# Side-chain changes in a nanobody designed against a YdhG-like protein

The target is a YdhG-like domain-containing protein from Mucilaginibacter: MSAKKVKFETVDEYISAFPQTIRETLEKVRHTIQKTAPDALETISYQIPAFTYGRVMLYFAAYKNHYSLTIPHPGKVLETFKDELSVYDISKSTIRFPIDHPFPFDLLASISRFRMEECREK

The starting binder is a nanobody of 115 residues: QVQLQESGGGLVQAGGSLRLSCAASGSIFDEFLWTWYRQAPGKQREWVATMISEYITLYASSVEGRFTLSRDNAKNTVYLQMNSLKPEDTAVYYCNLESFDGDYWGQGTQVTVSS

The two are predicted to dock like this:
Amino acid sequence: MSAKKVKFETVDEYISAFPQTIRETLEKVRHTIQKTAPDALETISYQIPAFTYGRVMLYFAAYKNHYSLTIPHPGKVLETFKDELSVYDISKSTIRFPIDHPFPFDLLASISRFRMEECREK
Amino acid sequence: QVQLQESGGGLVQAGGSLRLSCAASGSIFDEFLWTWYRQAPGKQREWVATMISEYITLYASSVEGRFTLSRDNAKNTVYLQMNSLKPEDTAVYYCNLESFDGDYWGQGTQVTVSS
């Protein structure tokens, strides 16, 4: 294994690098997106999980104290879901969900469905 | 807007240690990827290490076990602790900060390891 350049190539590899409780939440996030956006392709971009349909639909990741969901421009996710997202820390295209709170899987599903439709449109 | 400044380079004898710092200013978030690259004279720039998150740090095989990345979030600074240095580690070391909105580079800091 000497001289091997180590980078994540799959979402499975990324998720496996975390402690068990974080892995469980990341798998549920992954599954929720797969279920609500079945035509999206799963990949790694910027060394974190991404889903694409023609363009990047969203990225998701875990950090020390939060999970992140990033919705690249252009799009209206943050505007459309502003009331539901008002309790979360948001910067530009990234929504941060505290690890010590229940992850809002139903909201994720709604966002993913909306964003998938945006990516289908031209 | 992000600006990066590397420091901590210098001349050291083989077997010695150095700690490089990369201080970032501007809008810095946990989602940024912190990477060190290095470039020796006449060679292509090579990847050294990346911190994806505080849980996940990746190293080139040539430095694994000798180099350690760490982060001080209060100072917006990443450190590269370089131990058991070899003459082959001689290079200009560059800090890179990658985000969805941009790709930022420092000016580089020279590391010279003498035999």
């Amino acid at each position: 294994m000497s001289a091997k350049k180590v980078k994540f190539e799959t979402v499975d590899e990324y998720i496996s690098a975390f402690p068990q409780t974080i892995r469980e939440t990341l798998e549920k996030v992954r599954h929720t997106i797969q279920k609500t956006a079945p035509d999206a392709l799963e990949t790694i971009s910027y060394q974190i999980p991404a889903f694409t349909y023609g363009r990047v639909m969203l990225y998701f990741a875990a950090y020390k104290n939060h999970y992140s969901l990033t919705i690249p421009h252009p799009g209206k996710v943050l505007e459309t879901f502003k009331d539901e997202l008002s309790v979360y820390d948001i910067s530009k295209s990234t929504i941060r969900f505290p690890i010590d709170h229940p992850f809002p899987f139903d909201l994720l599903a709604s966002i993913s469905r909306f964003r998938m439709e945006e990516c289908r449109e031209k | 807007q992000v600006q990066l400044q590397e420091s901590g380079g210098g001349l050291v004898q083989a077997g010695g240690s150095l700690r490089l710092s990369c201080a970032a200013s501007g809008s810095i978030f946990d989602e940024f990827l912190w990477t060190w690259y290095r470039q020796a004279p006449g060679k292509q720039r090579e990847w050294v290490a990346t911190m994806i998150s505080e849980y996940i740090t990746l190293y080139a095989s040539s430095v694994e076990g000798r180099f350690t990345l760490s982060r001080d979030n209060a100072k917006n600074t990443v450190y590269l602790q370089m131990n058991s240095l070899k003459p082959e580690d001689t290079a200009v070391y560059y800090c890179n900060l990658e985000s969805f909105d941009g790709d930022y580079w420092g000016q580089g800091t020279q590391v010279t390891v003498s035999s």

Numbering runs sequentially along each chain, without an antibody numbering scheme. All structures and binding outcomes here are computed estimates, and none has been measured.

## The site

At the start, the binder's CDR2 loop lies on a largely nonpolar patch formed by the target's Phe8, Tyr14, Ala17, Phe18, Pro19 and Ile22. CDR1 meets a more polar surface that includes the target's His66, Ser68, Thr94 and Arg96, with Tyr63 alongside. CDR3 reaches the target's Tyr46, Tyr59 and Thr70. Several target lysines border the site.

Each mutant is made from the best design so far, called the working design, and is compared with it.

## Threonine in place of Glu31, histidine in place of Tyr55

The binder's Glu31 forms a salt bridge with the target's Arg96 and hydrogen bonds to His66 and Ser68. Its Tyr55 lies against the target's Phe18, Pro19, Ile22, Tyr63 and Lys64. Of the working design and this double mutant, the better predicted binder is the working design.

The binder shifts position. Thr31 touches only the target's Ile48, while His55 no longer reaches Pro19 or Ile22. Both polar pairing and nonpolar contact are lost, and either could be responsible.

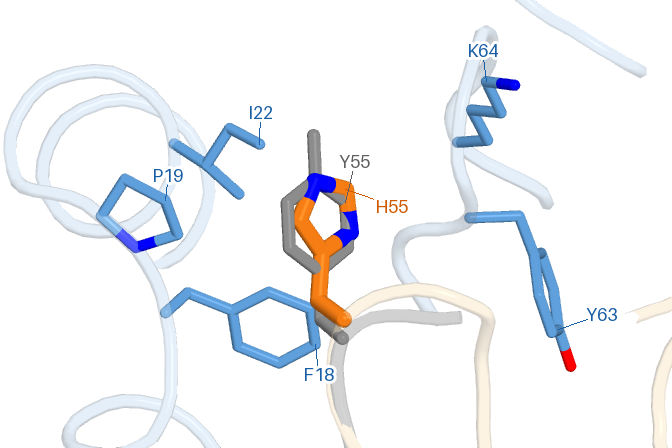
Histidine in place of Tyr55 near the target's Phe18, Pro19 and Ile22, with the old side chain gray, the new one orange and target residues blue. In every panel, a dashed line is a polar contact in that particular model; the description keeps to bonds found in a majority of the models.

## Tryptophan in place of Glu54

Glu54, in CDR2, rests against the target's Lys64. With tryptophan here, the target is predicted to be bound about as well as before.

The ring also rests on Lys64, although the binder's Tyr55 loses touch with that lysine and with Tyr63. This position apparently does not require a negative charge. The working design keeps glutamate.

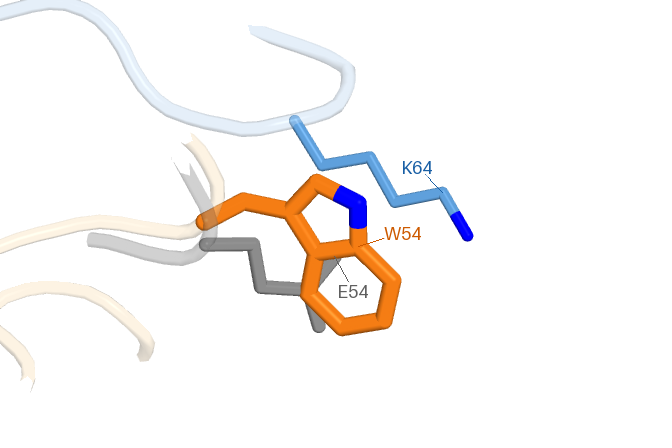
Tryptophan in place of Glu54, with the target's Lys64.

## Alanine in place of Leu33

Leu33, in CDR1, leans on the target's Tyr46. Set against the working design, the alanine mutant is predicted to bind more weakly.

No reliable arrangement of the complex emerges, so its contacts cannot be read. A methyl group may be too short to fill the space that leucine occupies.

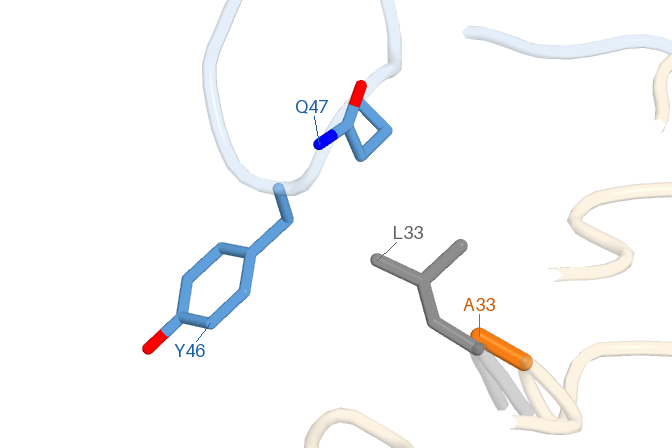
Alanine in place of Leu33, with the target's Tyr46 and Gln47.

## Aspartate in place of Gly102

Gly102, in CDR3, has no lasting contact with the target. Of the two designs, the mutant is expected to bind better.

Asp102 forms a salt bridge with the target's Lys92. The likely benefit is a complementary charge where there was no side chain at all. This mutant becomes the working design.

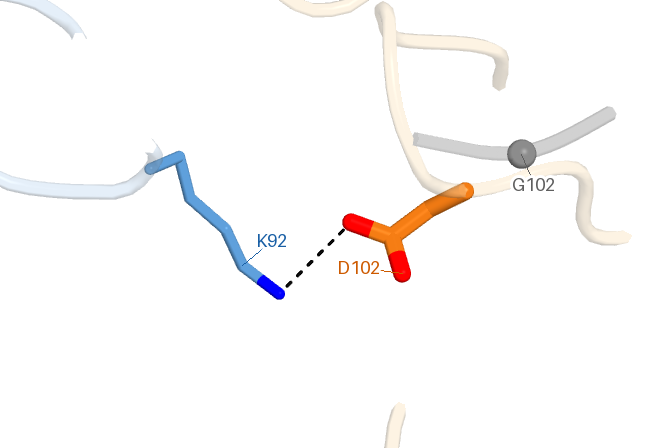
Aspartate in place of Gly102, with the target's Lys92.

## Asparagine in place of Ser53

Ser53, in CDR2, touches the target's Tyr63. After the change, the target is predicted to be bound more tightly.

Asn53 keeps that contact and also reaches the target's Phe18, while the binder's Tyr55 lets go of Lys64. The longer side chain probably fills the space between the aromatic rings better. Asn53 joins Asp102 in the working design.

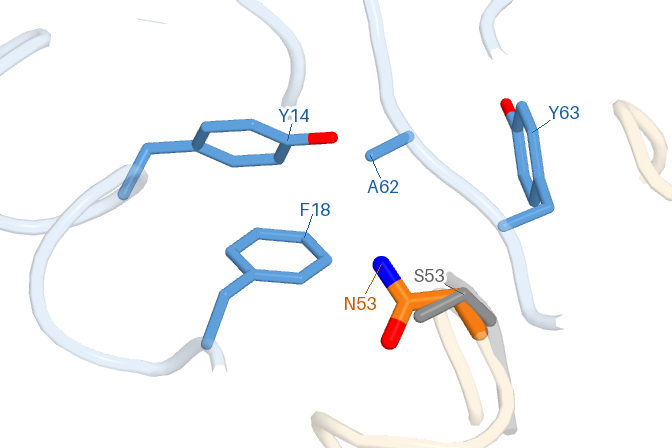
Asparagine in place of Ser53, with the target's Tyr14, Phe18, Ala62 and Tyr63.

## Threonine in place of Asn96

The binder's Asn96 makes no consistent contact with the target. Mutant and working design come out about equal in predicted binding.

Thr96 also stays clear of the target. Elsewhere, the binder's Glu54 and Asp101 gain salt bridges to the target's Lys64 and Lys92, and its Glu98 leaves Tyr46. Extra salt bridges in a model need not bring a net gain. Asparagine stays.

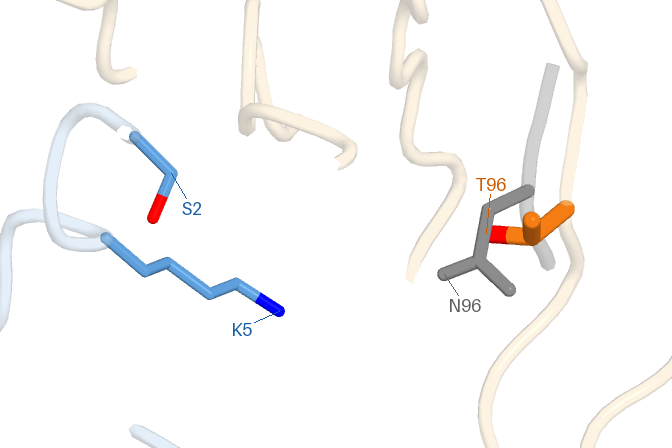
Threonine in place of Asn96, with the target's Ser2 and Lys5.

## Tryptophan in place of Glu98

In the working design, Glu98 of CDR3 pairs with the target's Lys5 and lies against Tyr46. Of the two designs, the working design is the better predicted binder by a wide margin.

Trp98 still touches Tyr46, but the salt bridge is gone and the binder moves on the target. That movement suggests the bulky ring is hard to accommodate.

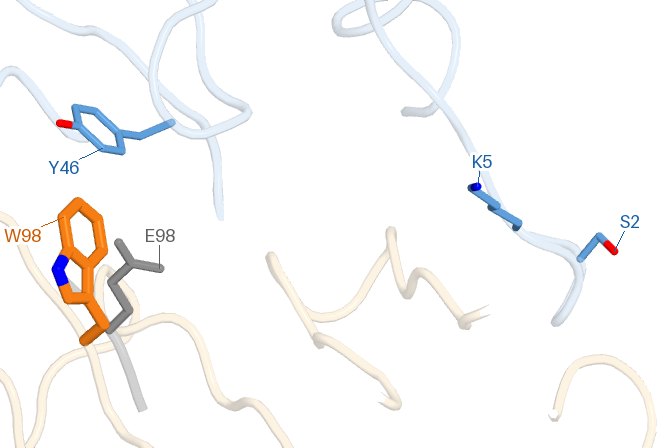
Tryptophan in place of Glu98, with the target's Ser2, Lys5 and Tyr46.

## Glutamate in place of Asp30

Asp30, in CDR1, sits against the target's Tyr63 and His66. With the longer acid, the target is expected to be bound less well.

Glu30 keeps these neighbours and adds hydrogen bonds to the target's Asn65 and the backbone of Lys64. However, the binder's Glu31 loses its hydrogen bond to Ser68, and its Ile52 comes away from Phe8. The new bonds seem to cost more in nearby fit than they return.

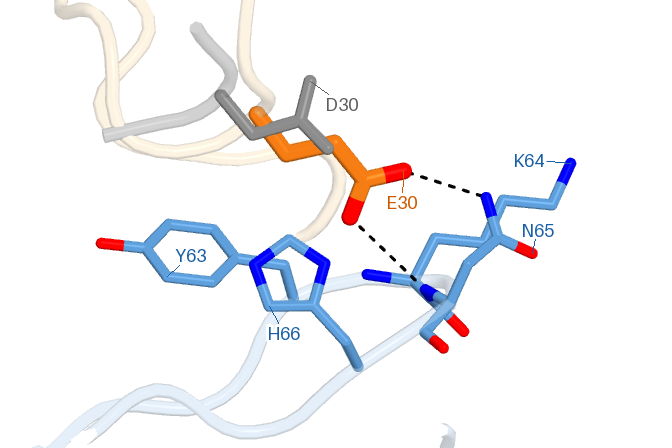
Glutamate in place of Asp30, with the target's Tyr63, Lys64, Asn65 and His66.

## Valine in place of Leu33

The binder's Leu33 now rests on the target's Gln47. Compared with the working design, the valine mutant has weaker predicted binding.

Val33 makes no steady contact, and the binder's Asn53 and Glu98 lose touch with the target's Phe18 and Tyr46, respectively. Together with the alanine mutant, this suggests that leucine's reach matters.

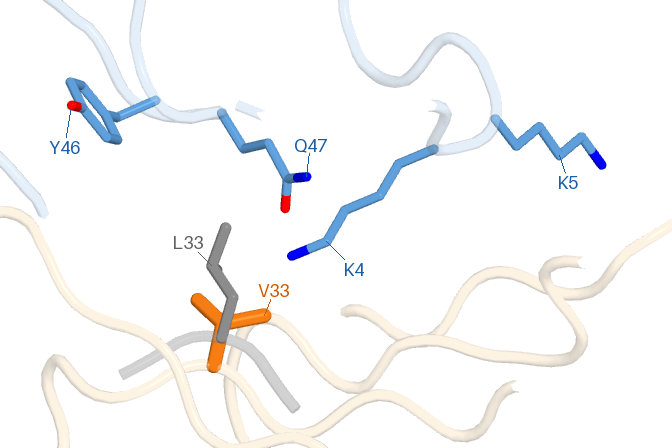
Valine in place of Leu33, with the target's Lys4, Lys5, Tyr46 and Gln47.

## Methionine in place of Glu54, glutamate in place of Asp102

The binder's Glu54 touches the target's Lys64, and its Asp102 pairs with Lys92. Of the two designs, the working design is predicted to bind far better.

Met54 stays on Lys64, but Glu102 only grazes Lys92, and the binder's Phe100 loses a contact with the target's Ile48. Since position 54 tolerates tryptophan, the broken salt bridge is the likelier cause, though neither change is tested alone.

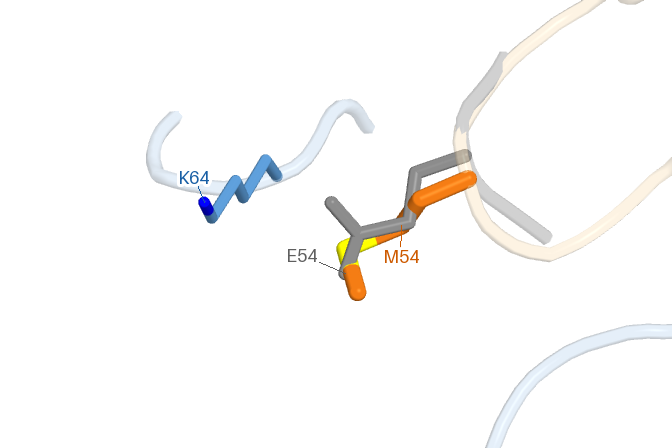
Methionine in place of Glu54, with the target's Lys64.

## Leucine in place of Tyr55

The binder's Tyr55 covers the target's Phe18, Pro19 and Ile22. Following this change, the target is predicted to be bound much more weakly.

Leu55 touches Phe18 and Lys64 but misses Pro19 and Ile22, as histidine does. The binder's Asn53 also trades its Phe18 contact for a hydrogen bond to the backbone of the target's Ala62. Being nonpolar appears insufficient here, and the patch probably needs the span of the tyrosine ring.

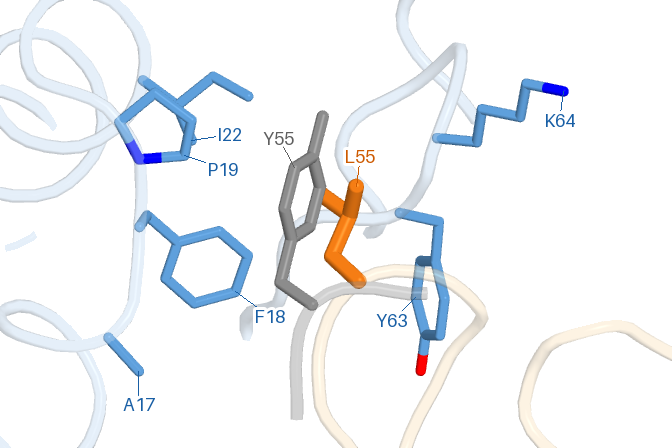
Leucine in place of Tyr55, with the target's Phe18, Pro19, Ile22 and Lys64.

## Arginine in place of Glu98, glycine in place of Ser99

The binder's Glu98 pairs with the target's Lys5 and contacts Tyr46, which the binder's Ser99 only brushes. Against the working design, this double mutant is predicted to bind more tightly.

Arg98 has no steady partner, and Gly99 still only brushes Tyr46. The contacts do not explain the gain, and neither change can be credited alone. The Lys5 salt bridge is evidently dispensable in this setting, so its loss may not be what harms the Trp98 mutant. Both changes enter the working design.

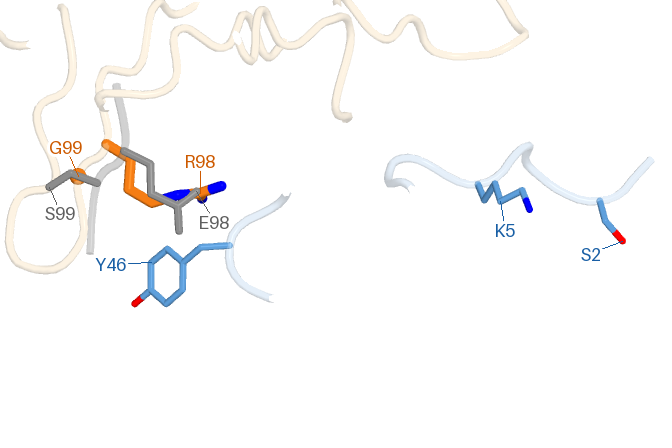
Arginine in place of Glu98 and glycine in place of Ser99, with the target's Ser2, Lys5 and Tyr46.

## Glycine in place of Ile52

Ile52, in CDR2, fits against the target's Phe8 and Gln47. Of the two designs, the working design is expected to be much the better binder.

Gly52 loses both contacts and scarcely reaches the target's Tyr63, while the binder's Asn53 leaves Phe18. Removing the side chain probably opens a gap and loosens the loop.

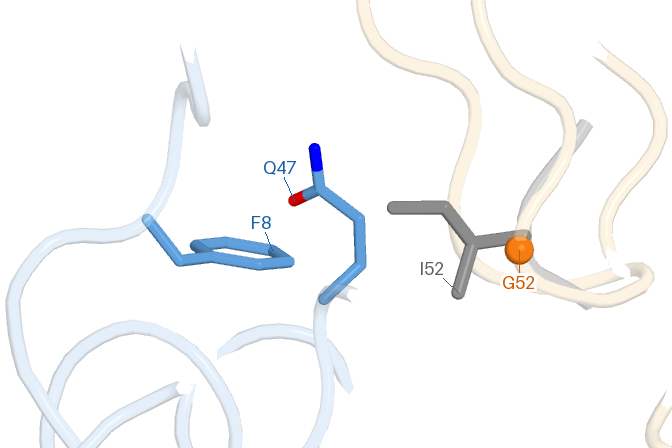
Glycine in place of Ile52, with the target's Phe8 and Gln47.

## Arginine in place of Phe100

Phe100, in CDR3, lies among the target's Tyr46, Tyr59 and Thr70, and its backbone hydrogen bonds to Tyr46. With arginine here, the target is predicted to be bound less well.

Arg100 still meets both tyrosines but loses Thr70 and the hydrogen bond. A flexible, charged side chain likely fills this aromatic corner less well than a flat ring.

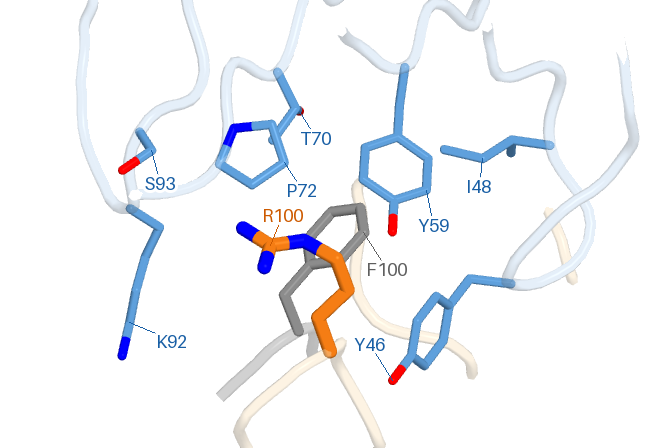
Arginine in place of Phe100, with target residues including Tyr46, Tyr59 and Thr70.

## Proline in place of Ile56

Ile56, in CDR2, nestles among the target's Phe8, Tyr14, Ala17 and Phe18. Relative to the working design, the mutant is predicted to bind far more weakly.

The modelling finds no dependable placement for the binder. Proline has less reach, restricts the backbone and lacks an amide hydrogen, so it could spoil both the packing and the shape of the loop.

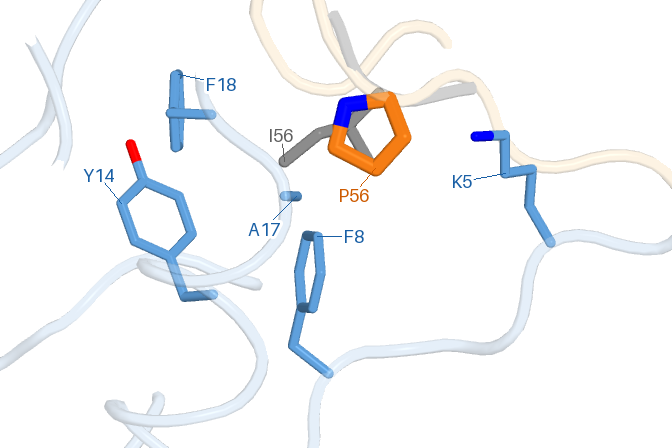
Proline in place of Ile56, with the target's Phe8, Tyr14, Ala17 and Phe18.

## Tyrosine in place of Phe29

Phe29, in CDR1, rests on the target's Ser91 and Lys92. Neither design is predicted to be the better binder.

Tyr29 makes the same contacts, and its hydroxyl seems to find room without finding a partner. The working design retains phenylalanine.

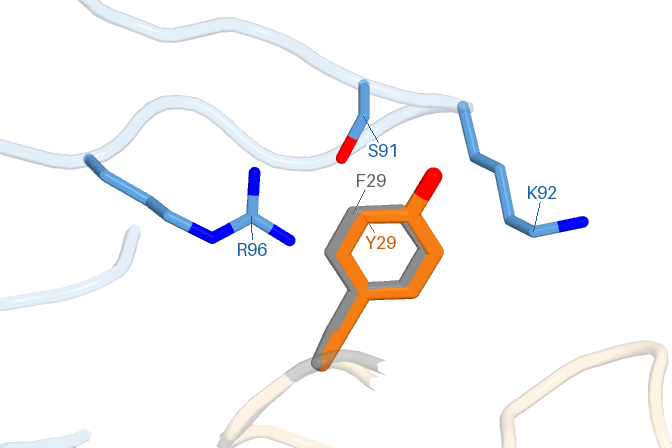
Tyrosine in place of Phe29, with the target's Ser91, Lys92 and Arg96.

## Tyrosine in place of Asp102

The binder's Asp102 holds its salt bridge to the target's Lys92. After the change, the target is expected to be bound less tightly.

Tyr102 finds no lasting contact. Glycine, glutamate and tyrosine all lack aspartate's salt bridge, which suggests that both charge and length matter here.

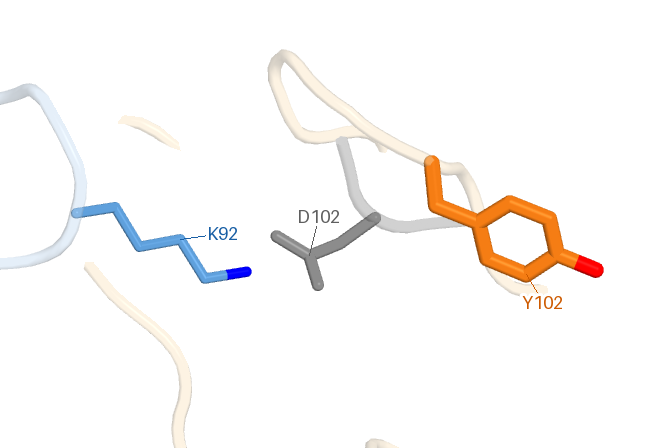
Tyrosine in place of Asp102, with the target's Lys92.

## Aspartate in place of Phe32, serine in place of Asp103

Neither Phe32 in CDR1 nor Asp103 in CDR3 consistently touches the target. This double mutant and the working design are predicted to bind about equally.

Asp32 forms a salt bridge with the target's Lys92, and Ser103 remains out of contact. The binder's Glu31 also gains a backbone hydrogen bond to the target's Tyr46. Another acid may add little at a lysine that is already paired, or the changes may offset each other. Neither is kept.

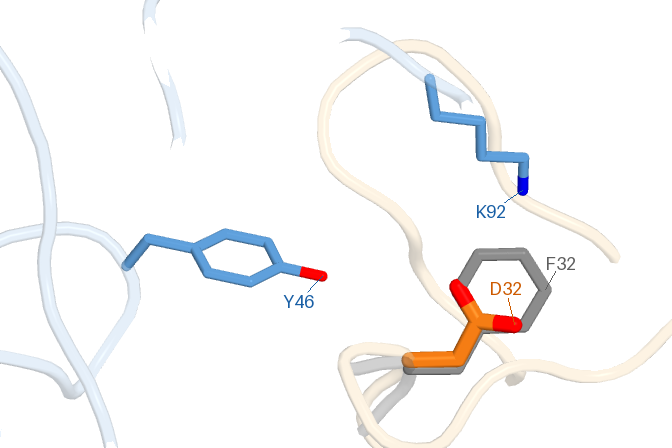
Aspartate in place of Phe32, with the target's Tyr46 and Lys92.

## Phenylalanine in place of Ile52

The binder's Ile52 sits against the target's Phe8 and Gln47. Versus the working design, the phenylalanine mutant has much weaker predicted binding.

Phe52 keeps Gln47 but meets Tyr46 instead of Phe8, and the binder is displaced. Its Glu31 loses the hydrogen bond to the target's Ser68, and its Asn53 leaves Phe18. With glycine also disfavored, this space appears to suit a medium-sized side chain.

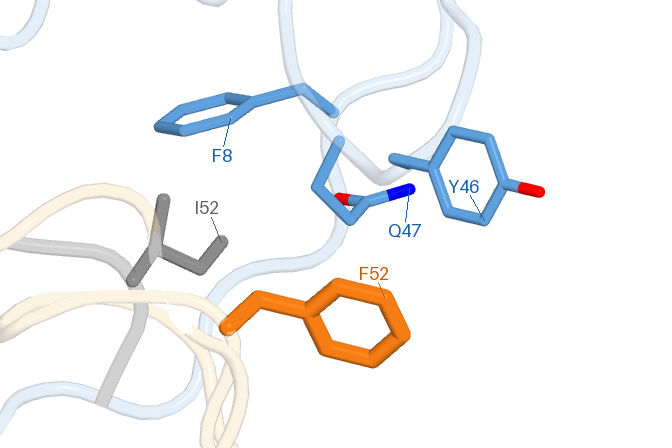
Phenylalanine in place of Ile52, with the target's Phe8, Tyr46 and Gln47.

## What the predictions favor for this target

The best design overall carries Asn53, Arg98, Gly99 and Asp102. Its interface is modelled with confidence, and it is predicted to bind far better than the starting nanobody.

Its sequence is: QVQLQESGGGLVQAGGSLRLSCAASGSIFDEFLWTWYRQAPGKQREWVATMINEYITLYASSVEGRFTLSRDNAKNTVYLQMNSLKPEDTAVYYCNLRGFDDDYWGQGTQVTVSS

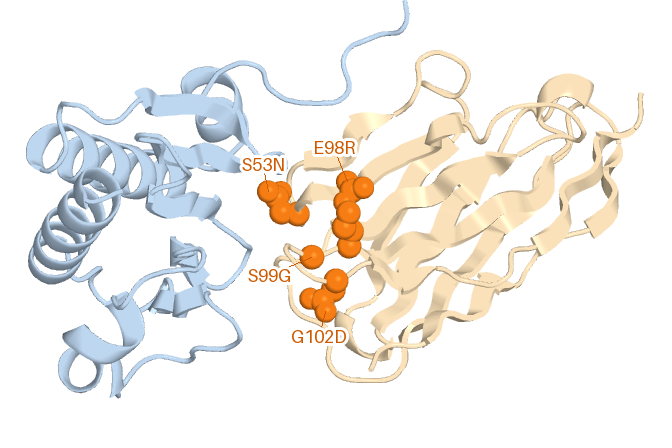
The whole final complex, with the target pale blue, the binder pale orange and side chains that differ from the start as orange spheres.

The predictions favor a closely fitted CDR2 on the target's nonpolar patch. That means medium-sized, branched Ile52 against Phe8, the broad ring of Tyr55 over Phe18, Pro19 and Ile22, and Ile56 among Phe8, Tyr14, Ala17 and Phe18. The binder's Asn53 adds contact between the target's Phe18 and Tyr63.

In CDR1, they favor leucine's reach at position 33 and the shorter acid at 30. The binder's Glu31 keeps its polar bonds to the target's His66, Ser68 and Arg96, although its contribution is never isolated. In CDR3, they favor aromatic Phe100 against the target's Tyr46 and Tyr59, and Asp102 paired with Lys92. Arg98 and Gly99 are supported only as a pair.

Binder positions 29, 54 and 96 tolerate the single changes tried. The changes to avoid are smaller side chains at 33, 52 and 55, a bulky ring at 52 or 98, proline at 56, arginine at 100 and loss of aspartate at 102. Added polar bonds do not by themselves improve predicted binding, especially when they disturb the fit of neighbouring residues.